# WYL domain-containing protein (*Acinetobacter bouvetii*): nanobody interface notes

The surface this nanobody covers is a patch of β-strands, edged by loops and the start of a helix. The target is a WYL domain-containing protein from *Acinetobacter bouvetii*; the sequence below may be one domain of it. All structures and binding outcomes here come from computation, and none has been measured in the lab.

Target sequence: MQFAHDPEILMQLEEDEGIWFGKHKQEVLVSVRPEVALYFKQRHLFPEQSIEQEDAAGTLLIRCQIRHEMQLLPLVRFWIPYIKIIQPAHFQQKMEQDLQQYLLPVV
Starting binder sequence: EVQLVESGGGLVQAGGSLRLSCVASGIIISEYIIAWYRQPPGNERDWVATISASSTYYADSVKGRFTVSRDNAKNTLYLQMNSLEPEDTATYYCWDDYSSIWGQGTLVTVSS

The predicted pose of the binder on its target:
Amino acid sequence: MQFAHDPEILMQLEEDEGIWFGKHKQEVLVSVRPEVALYFKQRHLFPEQSIEQEDAAGTLLIRCQIRHEMQLLPLVRFWIPYIKIIQPAHFQQKMEQDLQQYLLPVV
Amino acid sequence: EVQLVESGGGLVQAGGSLRLSCVASGIIISEYIIAWYRQPPGNERDWVATISASSTYYADSVKGRFTVSRDNAKNTLYLQMNSLEPEDTATYYCWDDYSSIWGQGTLVTVSS
Repeated sequence: MQFAHDPEILMQLEEDEGIWFGKHKQEVLVSVRPEVALYFKQRHLFPEQSIEQEDAAGTLLIRCQIRHEMQLLPLVRFWIPYIKIIQPAHFQQKMEQDLQQYLLPVV
Repeated sequence: EVQLVESGGGLVQAGGSLRLSCVASGIIISEYIIAWYRQPPGNERDWVATISASSTYYADSVKGRFTVSRDNAKNTLYLQMNSLEPEDTATYYCWDDYSSIWGQGTLVTVSS
């Protein structure tokens, strides 16, 4: 089985609202450790990103609105271990399960 | 050394109220992002509420029934739970985002 990489589909994946039209927004809270916080202060990297709080250690609480997990999880994976998903908890659990699977021996 | 100790769990009838406490040491609770989670029997942990220095955030399932607050003088976080339902039965944990420390948990059982 072969999937064609359609350039129009790839371009739509880069447009937050265009590819996810008709999906309901869900609120996400993430924490961003100080090691990478500057990138989130300088740019809106999550959809509808709002920095709600910076704690005494420099950890950010960020709220965002997503329509699909692909708007969230790739960036969280890129920044492992510096971003945690506070809510919804099932996204953080998915990340942890994937990491546990990654650590299993390849036979 | 950061420690979080939950208390206040117990058996309560549906429609009742209960207040949970999370006493912190090793951090100043008003300066950090702290959250409540719960783990229903046989299920994974679910997020309940988060408090920051300026704001509180709640899961949809508890909005209007649960309130997070803190007493900075006692370095204690509270979860006021009203209009309890059998579905609220779980072990409740507080969690400190900075240290990634979990408390030991306190069991809440809501009987019908």

Residues are numbered sequentially along each chain shown. On the target, the strands offer nonpolar L29, L61 and I86 beside polar Q53 and acidic E52, E54 and D55. A56 and A57 sit in a loop next to D55. Basic R33 and K84 lie towards another edge, near P81 and Y82, and helix residues A89, H90 and Q93 complete the patch. In the starting model, the binder's CDR1 pairs with A56, its CDR2 lies over L29, Q53 and L61, and its CDR3 reaches K84 and I86. The starting design is the first current lead.

1. Trial 1 is the swap D97W, in CDR3. When it is introduced into the current lead, binding to the target is predicted to be much weaker. The binder's D97 sits near the target's D55, an unfavorable pairing of like charges. W97 removes that charge, but the model finds no reliable placement for it. The indole's bulk may be the problem. The lead is unchanged.

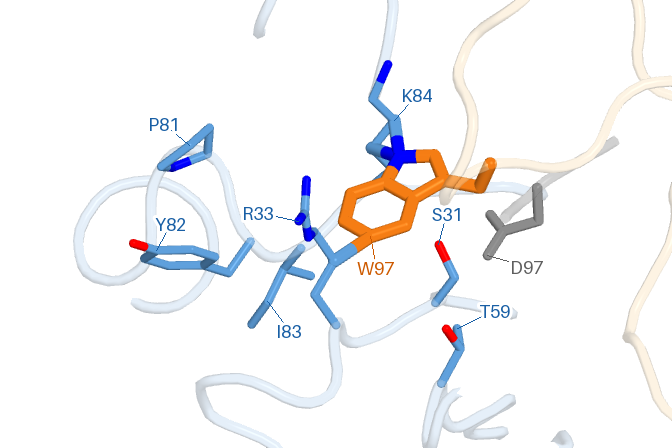
D97W in close-up, with the old side chain in gray, the new one in orange and target residues including S31, R33, T59 and K84 in blue. The close-ups each come from a single predicted structure, whose polar contacts are dashed; the text follows the consensus of the predictions, so the two can differ.

2. Trial 2 is the swap S100W, also in CDR3. S100W against the target: strongly unfavorable, by prediction. S100 hydrogen-bonds to the target's K84, whereas W100 has no dependable position. A large, mostly nonpolar side chain is probably a poor substitute for a small polar one beside basic residues. The lead is unchanged.

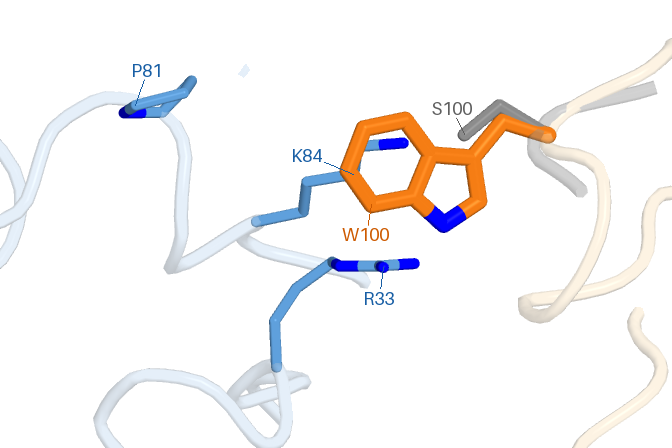
S100W laid onto the earlier design's pose, near target residues R33, P81 and K84.

3. Trial 3 joins E31D + Y57L + Y98R, in CDR1, CDR2 and CDR3. If all three are applied to the binder, binding is expected to go up. D31 keeps the backbone pairing with the target's A56. L57 gives up Y57's hydrogen bond to E52 and its contacts with L29, L61 and R63, and rests on Q53 instead. R98 gains a backbone hydrogen bond to R33, despite the like charges there. Elsewhere, I33 and S55 gain backbone hydrogen bonds to D55 and Q53, which may help, but the swaps' shares can't be separated. All three carry forward.

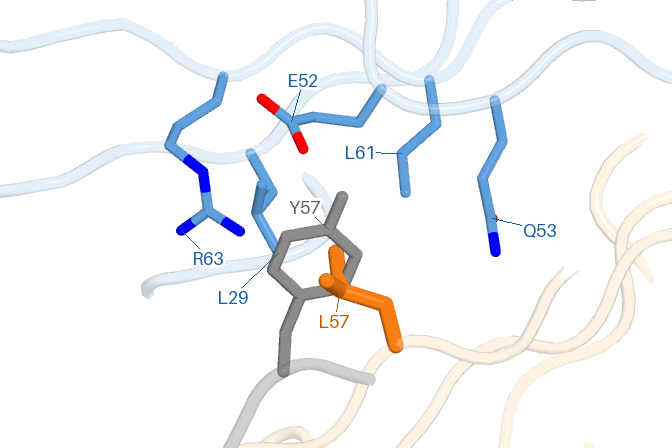
Y57L in close-up, near target residues L29, E52, Q53, L61 and R63.

4. Trial 4 is the swap Y32H, in CDR1. Its effect on binding, judged against the current lead, is a predicted improvement. Y32 makes only slight contact with the target's D55 and A57; H32 keeps just a light touch on D55, and neighboring I33 loses its backbone hydrogen bond there. These contacts don't explain the gain. A smaller, more polar ring may simply sit better near an acid. H32 carries forward.

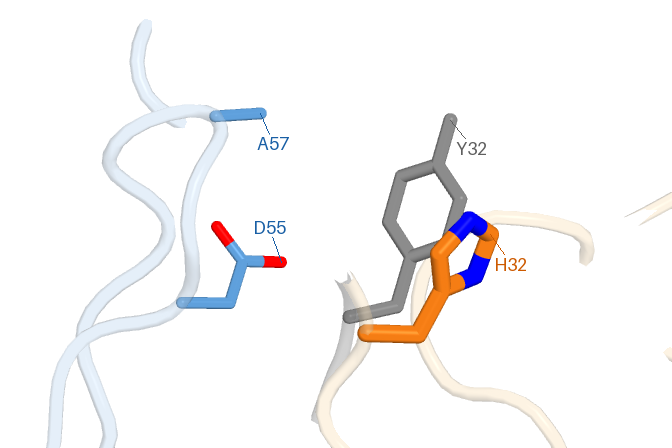
Y32H in close-up, near target residues D55 and A57.

5. Trial 5 is the swap I51Q, in CDR2. Variant I51Q, scored against the target, shows no predicted change in affinity. I51 only grazes the target's Q53, and Q51 has no lasting contact, while neighboring S52 gains a hydrogen bond to Q53. With so little contact at position 51, there is probably little to lose. The swap is not kept.

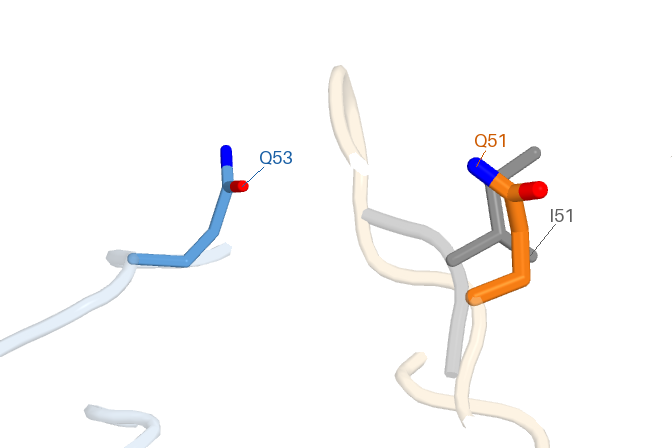
I51Q in close-up, near target residue Q53.

6. Trial 6 is the swap D97N. When it is introduced into the current lead, binding is predicted to weaken. In this lead, D97 hydrogen-bonds to the target's S31 and, through its backbone, to K84. N97 keeps the first bond and loses the second. W95 also leaves K84, though W47 gains a backbone hydrogen bond to Q87. The amide probably adds too little to repay what is lost. D97 stays.

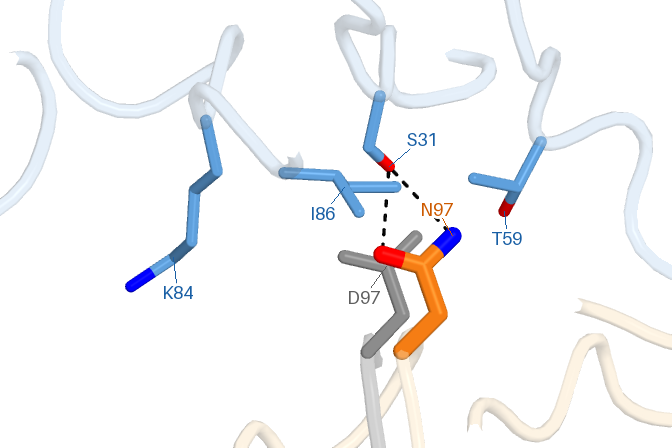
D97N in close-up, near target residues S31, T59, K84 and I86.

7. Trial 7 joins S55Q + D97S, in CDR2 and CDR3. The pair against the target: strongly unfavorable, by prediction. S55 bonds to the target's Q53 through both backbone and side chain; Q55 keeps the backbone bond and lies against Q53. S97 loses D97's bonds to S31 and K84, keeping only faint contact with S31 and T59. Serine may be too short to replace aspartate here, but the two effects can't be told apart. Neither swap is kept.

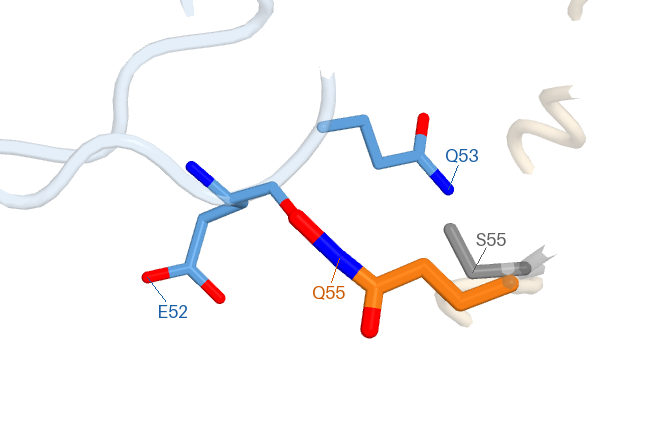
S55Q in close-up, near target residues E52 and Q53.

8. Trial 8 joins D31N + T50K + S55L, one swap in CDR1 and two in CDR2. If they are applied to the binder, binding is expected to drop sharply. Before, D31 pairs with the target's A56, T50 makes a backbone hydrogen bond to Q53 and touches L61, and S55 bonds twice to Q53. Afterwards, none of the three has a trustworthy position. A long, charged lysine beside nonpolar L61 is one likely strain, but the trial doesn't isolate it. The lead is unchanged.

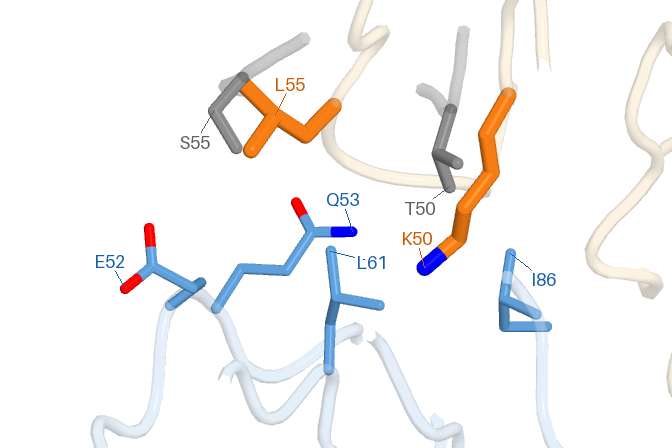
T50K and S55L in close-up, near target residues E52, Q53, L61 and I86.

9. Trial 9 is the swap I33A, in CDR1. Its effect on binding, judged against the current lead, is a predicted reduction. I33 rests on the target's D55 and T59, while A33 makes only marginal contact with D55. New contacts from W47 to Q87 and from A53 to A56 don't appear to compensate. Alanine is probably too small to cover the same surface. I33 stays.

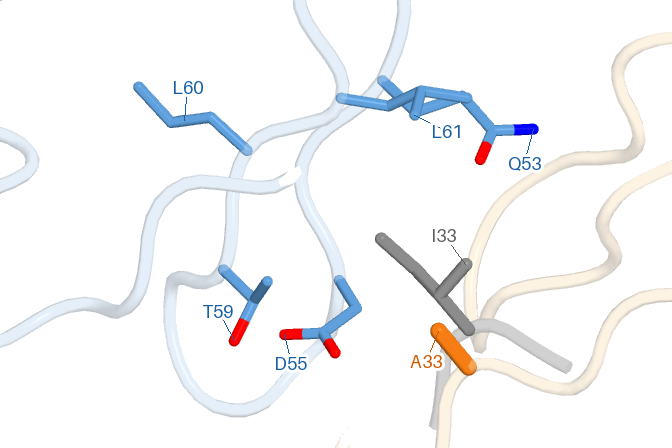
I33A in close-up, near target residues Q53, D55, T59, L60 and L61.

10. Trial 10 is the swap T50I, in CDR2. Variant T50I, scored against the target, shows a large predicted loss in affinity. I50 still touches the target's L61 and adds I86, but the backbone hydrogen bond to Q53 disappears and W47 loses I86. New hydrogen bonds form from D46 to Q87, R98 to K84 and S100 to E96. The extra nonpolar contact probably doesn't repay the disturbance around it. T50 stays.

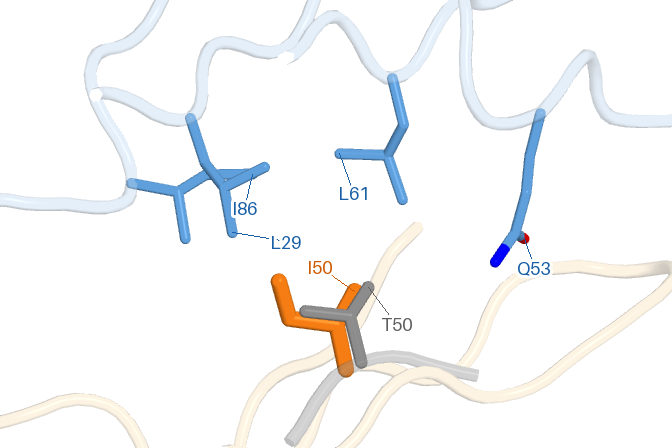
T50I in close-up, near target residues L29, Q53, L61 and I86.

11. Trial 11 joins D31I + H32L + L57Q, two swaps in CDR1 and one in CDR2. When they are introduced into the current lead, binding is predicted to be much weaker. D31 pairs with the target's A56, H32 lightly touches D55, and L57 covers E52, Q53 and L61. None of the replacements settles into a dependable position. Two nonpolar side chains near acidic D55 may fit poorly, but no single swap can be blamed. The lead is unchanged.

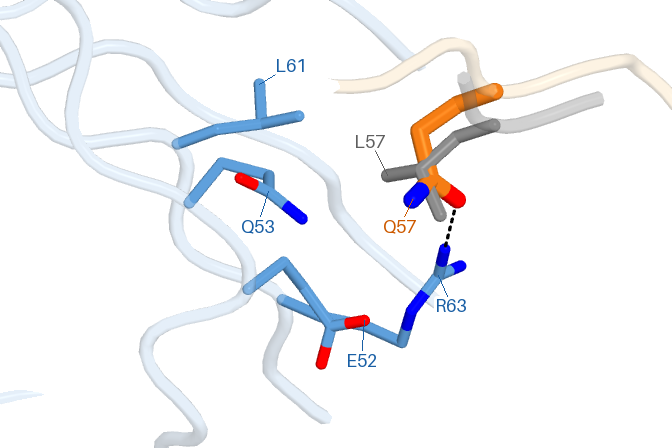
L57Q in close-up, near target residues E52, Q53, L61 and R63.

12. Trial 12 is the swap D31W, in CDR1. D31W against the target: unfavorable, by prediction. D31 pairs backbone to backbone with the target's A56 and rests on it. W31 loses both contacts and keeps only a weak one with D55. The large indole is probably too bulky for the place aspartate occupies. D31 stays.

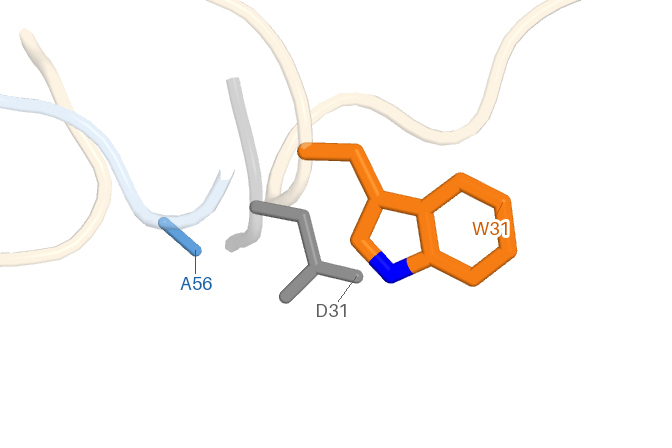
D31W in close-up, near target residue A56.

13. Trial 13 joins I34M + S54T + R98Y, in CDR1, CDR2 and CDR3. If they are applied to the binder, binding is expected to go down. Position 34 has no lasting target contact before or after, and T54 only brushes E54. R98 forms a salt bridge with the target's D55; Y98 rests on R33 instead. Tyrosine has no positive charge to offer D55, a likely cost, though the swaps came together. None is kept.

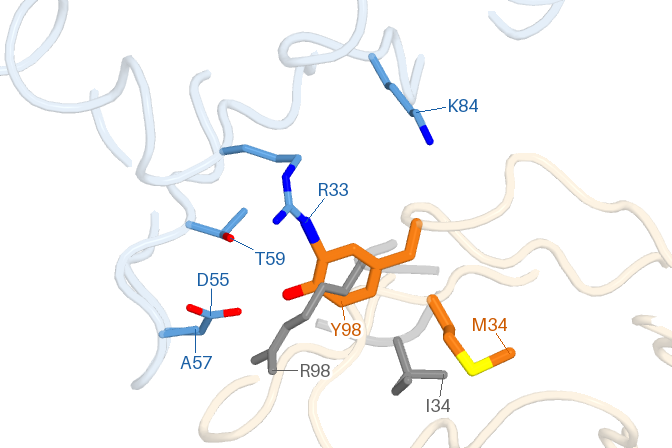
R98Y and I34M in close-up, near target residues R33, D55, A57, T59 and K84.

14. Trial 14 is the swap D97L, in CDR3. Its effect on binding, judged against the current lead, is a predicted improvement. L97 gives up D97's hydrogen bonds to the target's S31 and K84, and rests on S31 and L61. W95 and S100 also lose contacts with K84, while I33 reaches E54 and R98 reaches A57. Nonpolar leucine beside nonpolar L61 probably accounts for part of the gain. L97 carries forward.

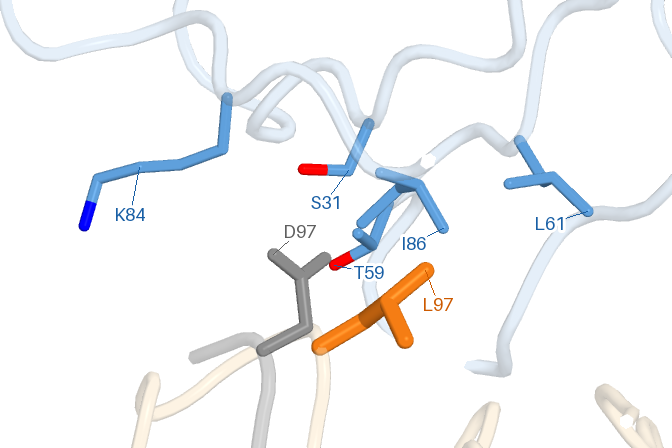
D97L in close-up, near target residues S31, T59, L61, K84 and I86.

15. Trial 15 is the swap I33Y, in CDR1. Variant I33Y, scored against the target, shows a large predicted loss in affinity. Y33 hydrogen-bonds to the target's D55 and touches T59, but the whole binder shifts. D31 loses A56 and T50 loses its backbone bond to Q53, while Y37, E44 and T56 pick up new contacts. The larger aromatic side chain probably doesn't fit without this movement. I33 stays.

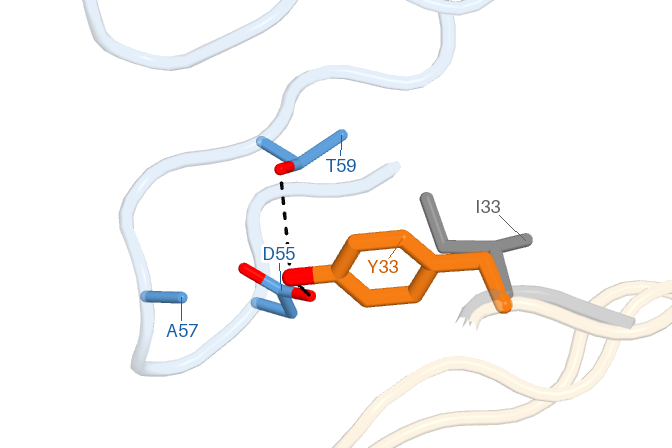
I33Y with the old binder laid onto the new pose, near target residues D55, A57 and T59.

16. Trial 16 joins I33F + S52Q + L97F, in CDR1, CDR2 and CDR3. When they are introduced into the current lead, binding is predicted to be much weaker. The binder adopts a different pose: F33 lands on the target's K84, Q52 loses S52's contact with Q53, and F97 moves from S31 and L61 to I86 and Q92. Two bulky rings may be hard to fit, but the trial can't separate the swaps. None is kept.

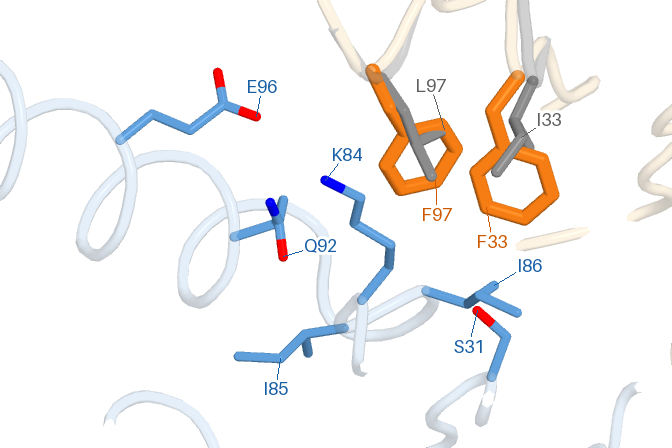
I33F and L97F with the old binder laid onto the new pose, near target residues S31, K84, I86 and Q92.

17. Trial 17 is the swap S52N, in CDR2. S52N against the target: no effect, by prediction. N52 still rests on the target's Q53 and adds a side-chain hydrogen bond to the backbone of E54. S100 also gains a bond to K84, but R98 loses its backbone bond to R33. Gains and losses may roughly cancel. S52 stays.

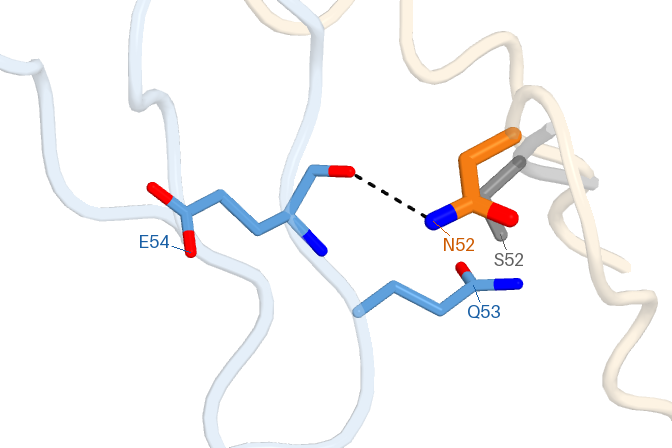
S52N in close-up, near target residues Q53 and E54.

18. Trial 18 joins I28T + S100R, in CDR1 and CDR3. If both are applied to the binder, binding is expected to go up. Position 28 has no lasting target contact before or after. S100 barely reaches the target's K84; R100 lies along R33 and K84, and its side chain hydrogen-bonds to the backbone of P81 and Y82. Those bonds probably outweigh the nearby like charges, though I28T's share is unknown. Both carry forward.

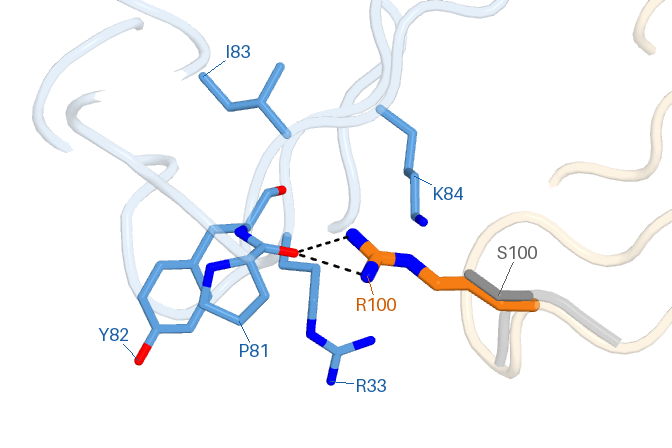
S100R in close-up, near target residues R33, P81, Y82, I83 and K84.

19. Trial 19 is the swap I33R, in CDR1. Its effect on binding, judged against the current lead, is a large predicted reduction. I33 rests on the target's Q53, E54 and D55, while R33 of the binder has no reliable placement. Acidic neighbors might seem to invite arginine, but a long charged chain probably can't replace isoleucine's compact nonpolar contact. I33 stays.

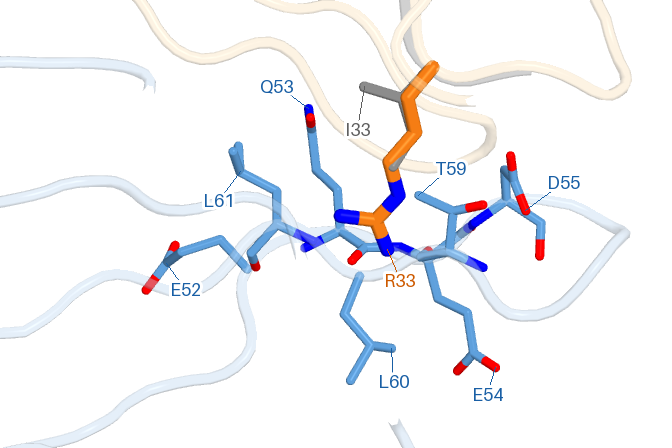
I33R laid onto the earlier design's pose, near target residues Q53, E54, D55, T59 and L61.

The overall best is the design from trial 18, predicted to bind far better than the start. It carries I28T + E31D + Y32H + Y57L + D97L + Y98R + S100R.

Final binder sequence: EVQLVESGGGLVQAGGSLRLSCVASGITISDHIIAWYRQPPGNERDWVATISASSTLYADSVKGRFTVSRDNAKNTLYLQMNSLEPEDTATYYCWDLRSRIWGQGTLVTVSS

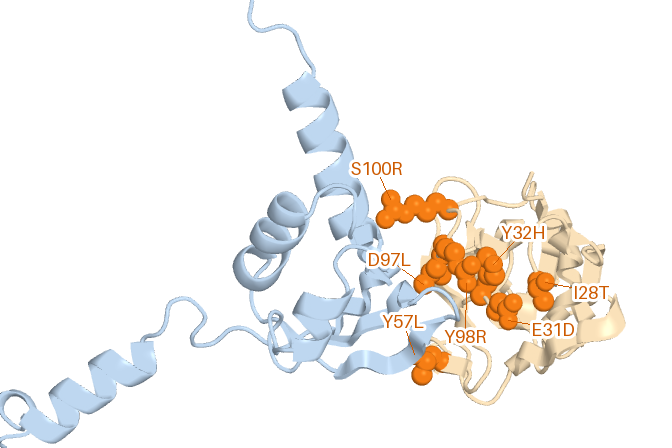
The whole final complex, with the target in pale blue, the binder in pale orange and the side chains that differ from the start as orange spheres.

**What this target wants from a binder**

The predictions favor a compact, nonpolar side chain at position 33, against Q53, E54 and D55: alanine, tyrosine and arginine each look worse alone. At position 97 they favor leucine, near S31 and L61. Asparagine and tryptophan do worse there, and serine and phenylalanine appear only in losing combinations.

Threonine at 50 and serine at 55 hold Q53 through hydrogen bonds. T50I alone is costly; changes at 55 were tried only alongside others, so that lesson is less certain. A small acidic residue at 31 keeps the pairing with A56, which tryptophan loses. Histidine is favored over tyrosine at 32, for reasons the contacts leave open.

Towards R33 and K84, a side chain at 100 that can hydrogen-bond to the backbone of P81 and Y82 looks useful, while tryptophan does not. Arginine at 98 can pair with D55, and leucine at 57 can cover E52 and Q53, but both arrived in a combination, so their separate worth is unproven. Positions 51 and 52 tolerate the single polar swaps tried, with no predicted benefit. Above all, the predictions advise against bulky aromatic side chains at 31, 33, 97 and 100, and against trading the hold on Q53 for extra nonpolar contact.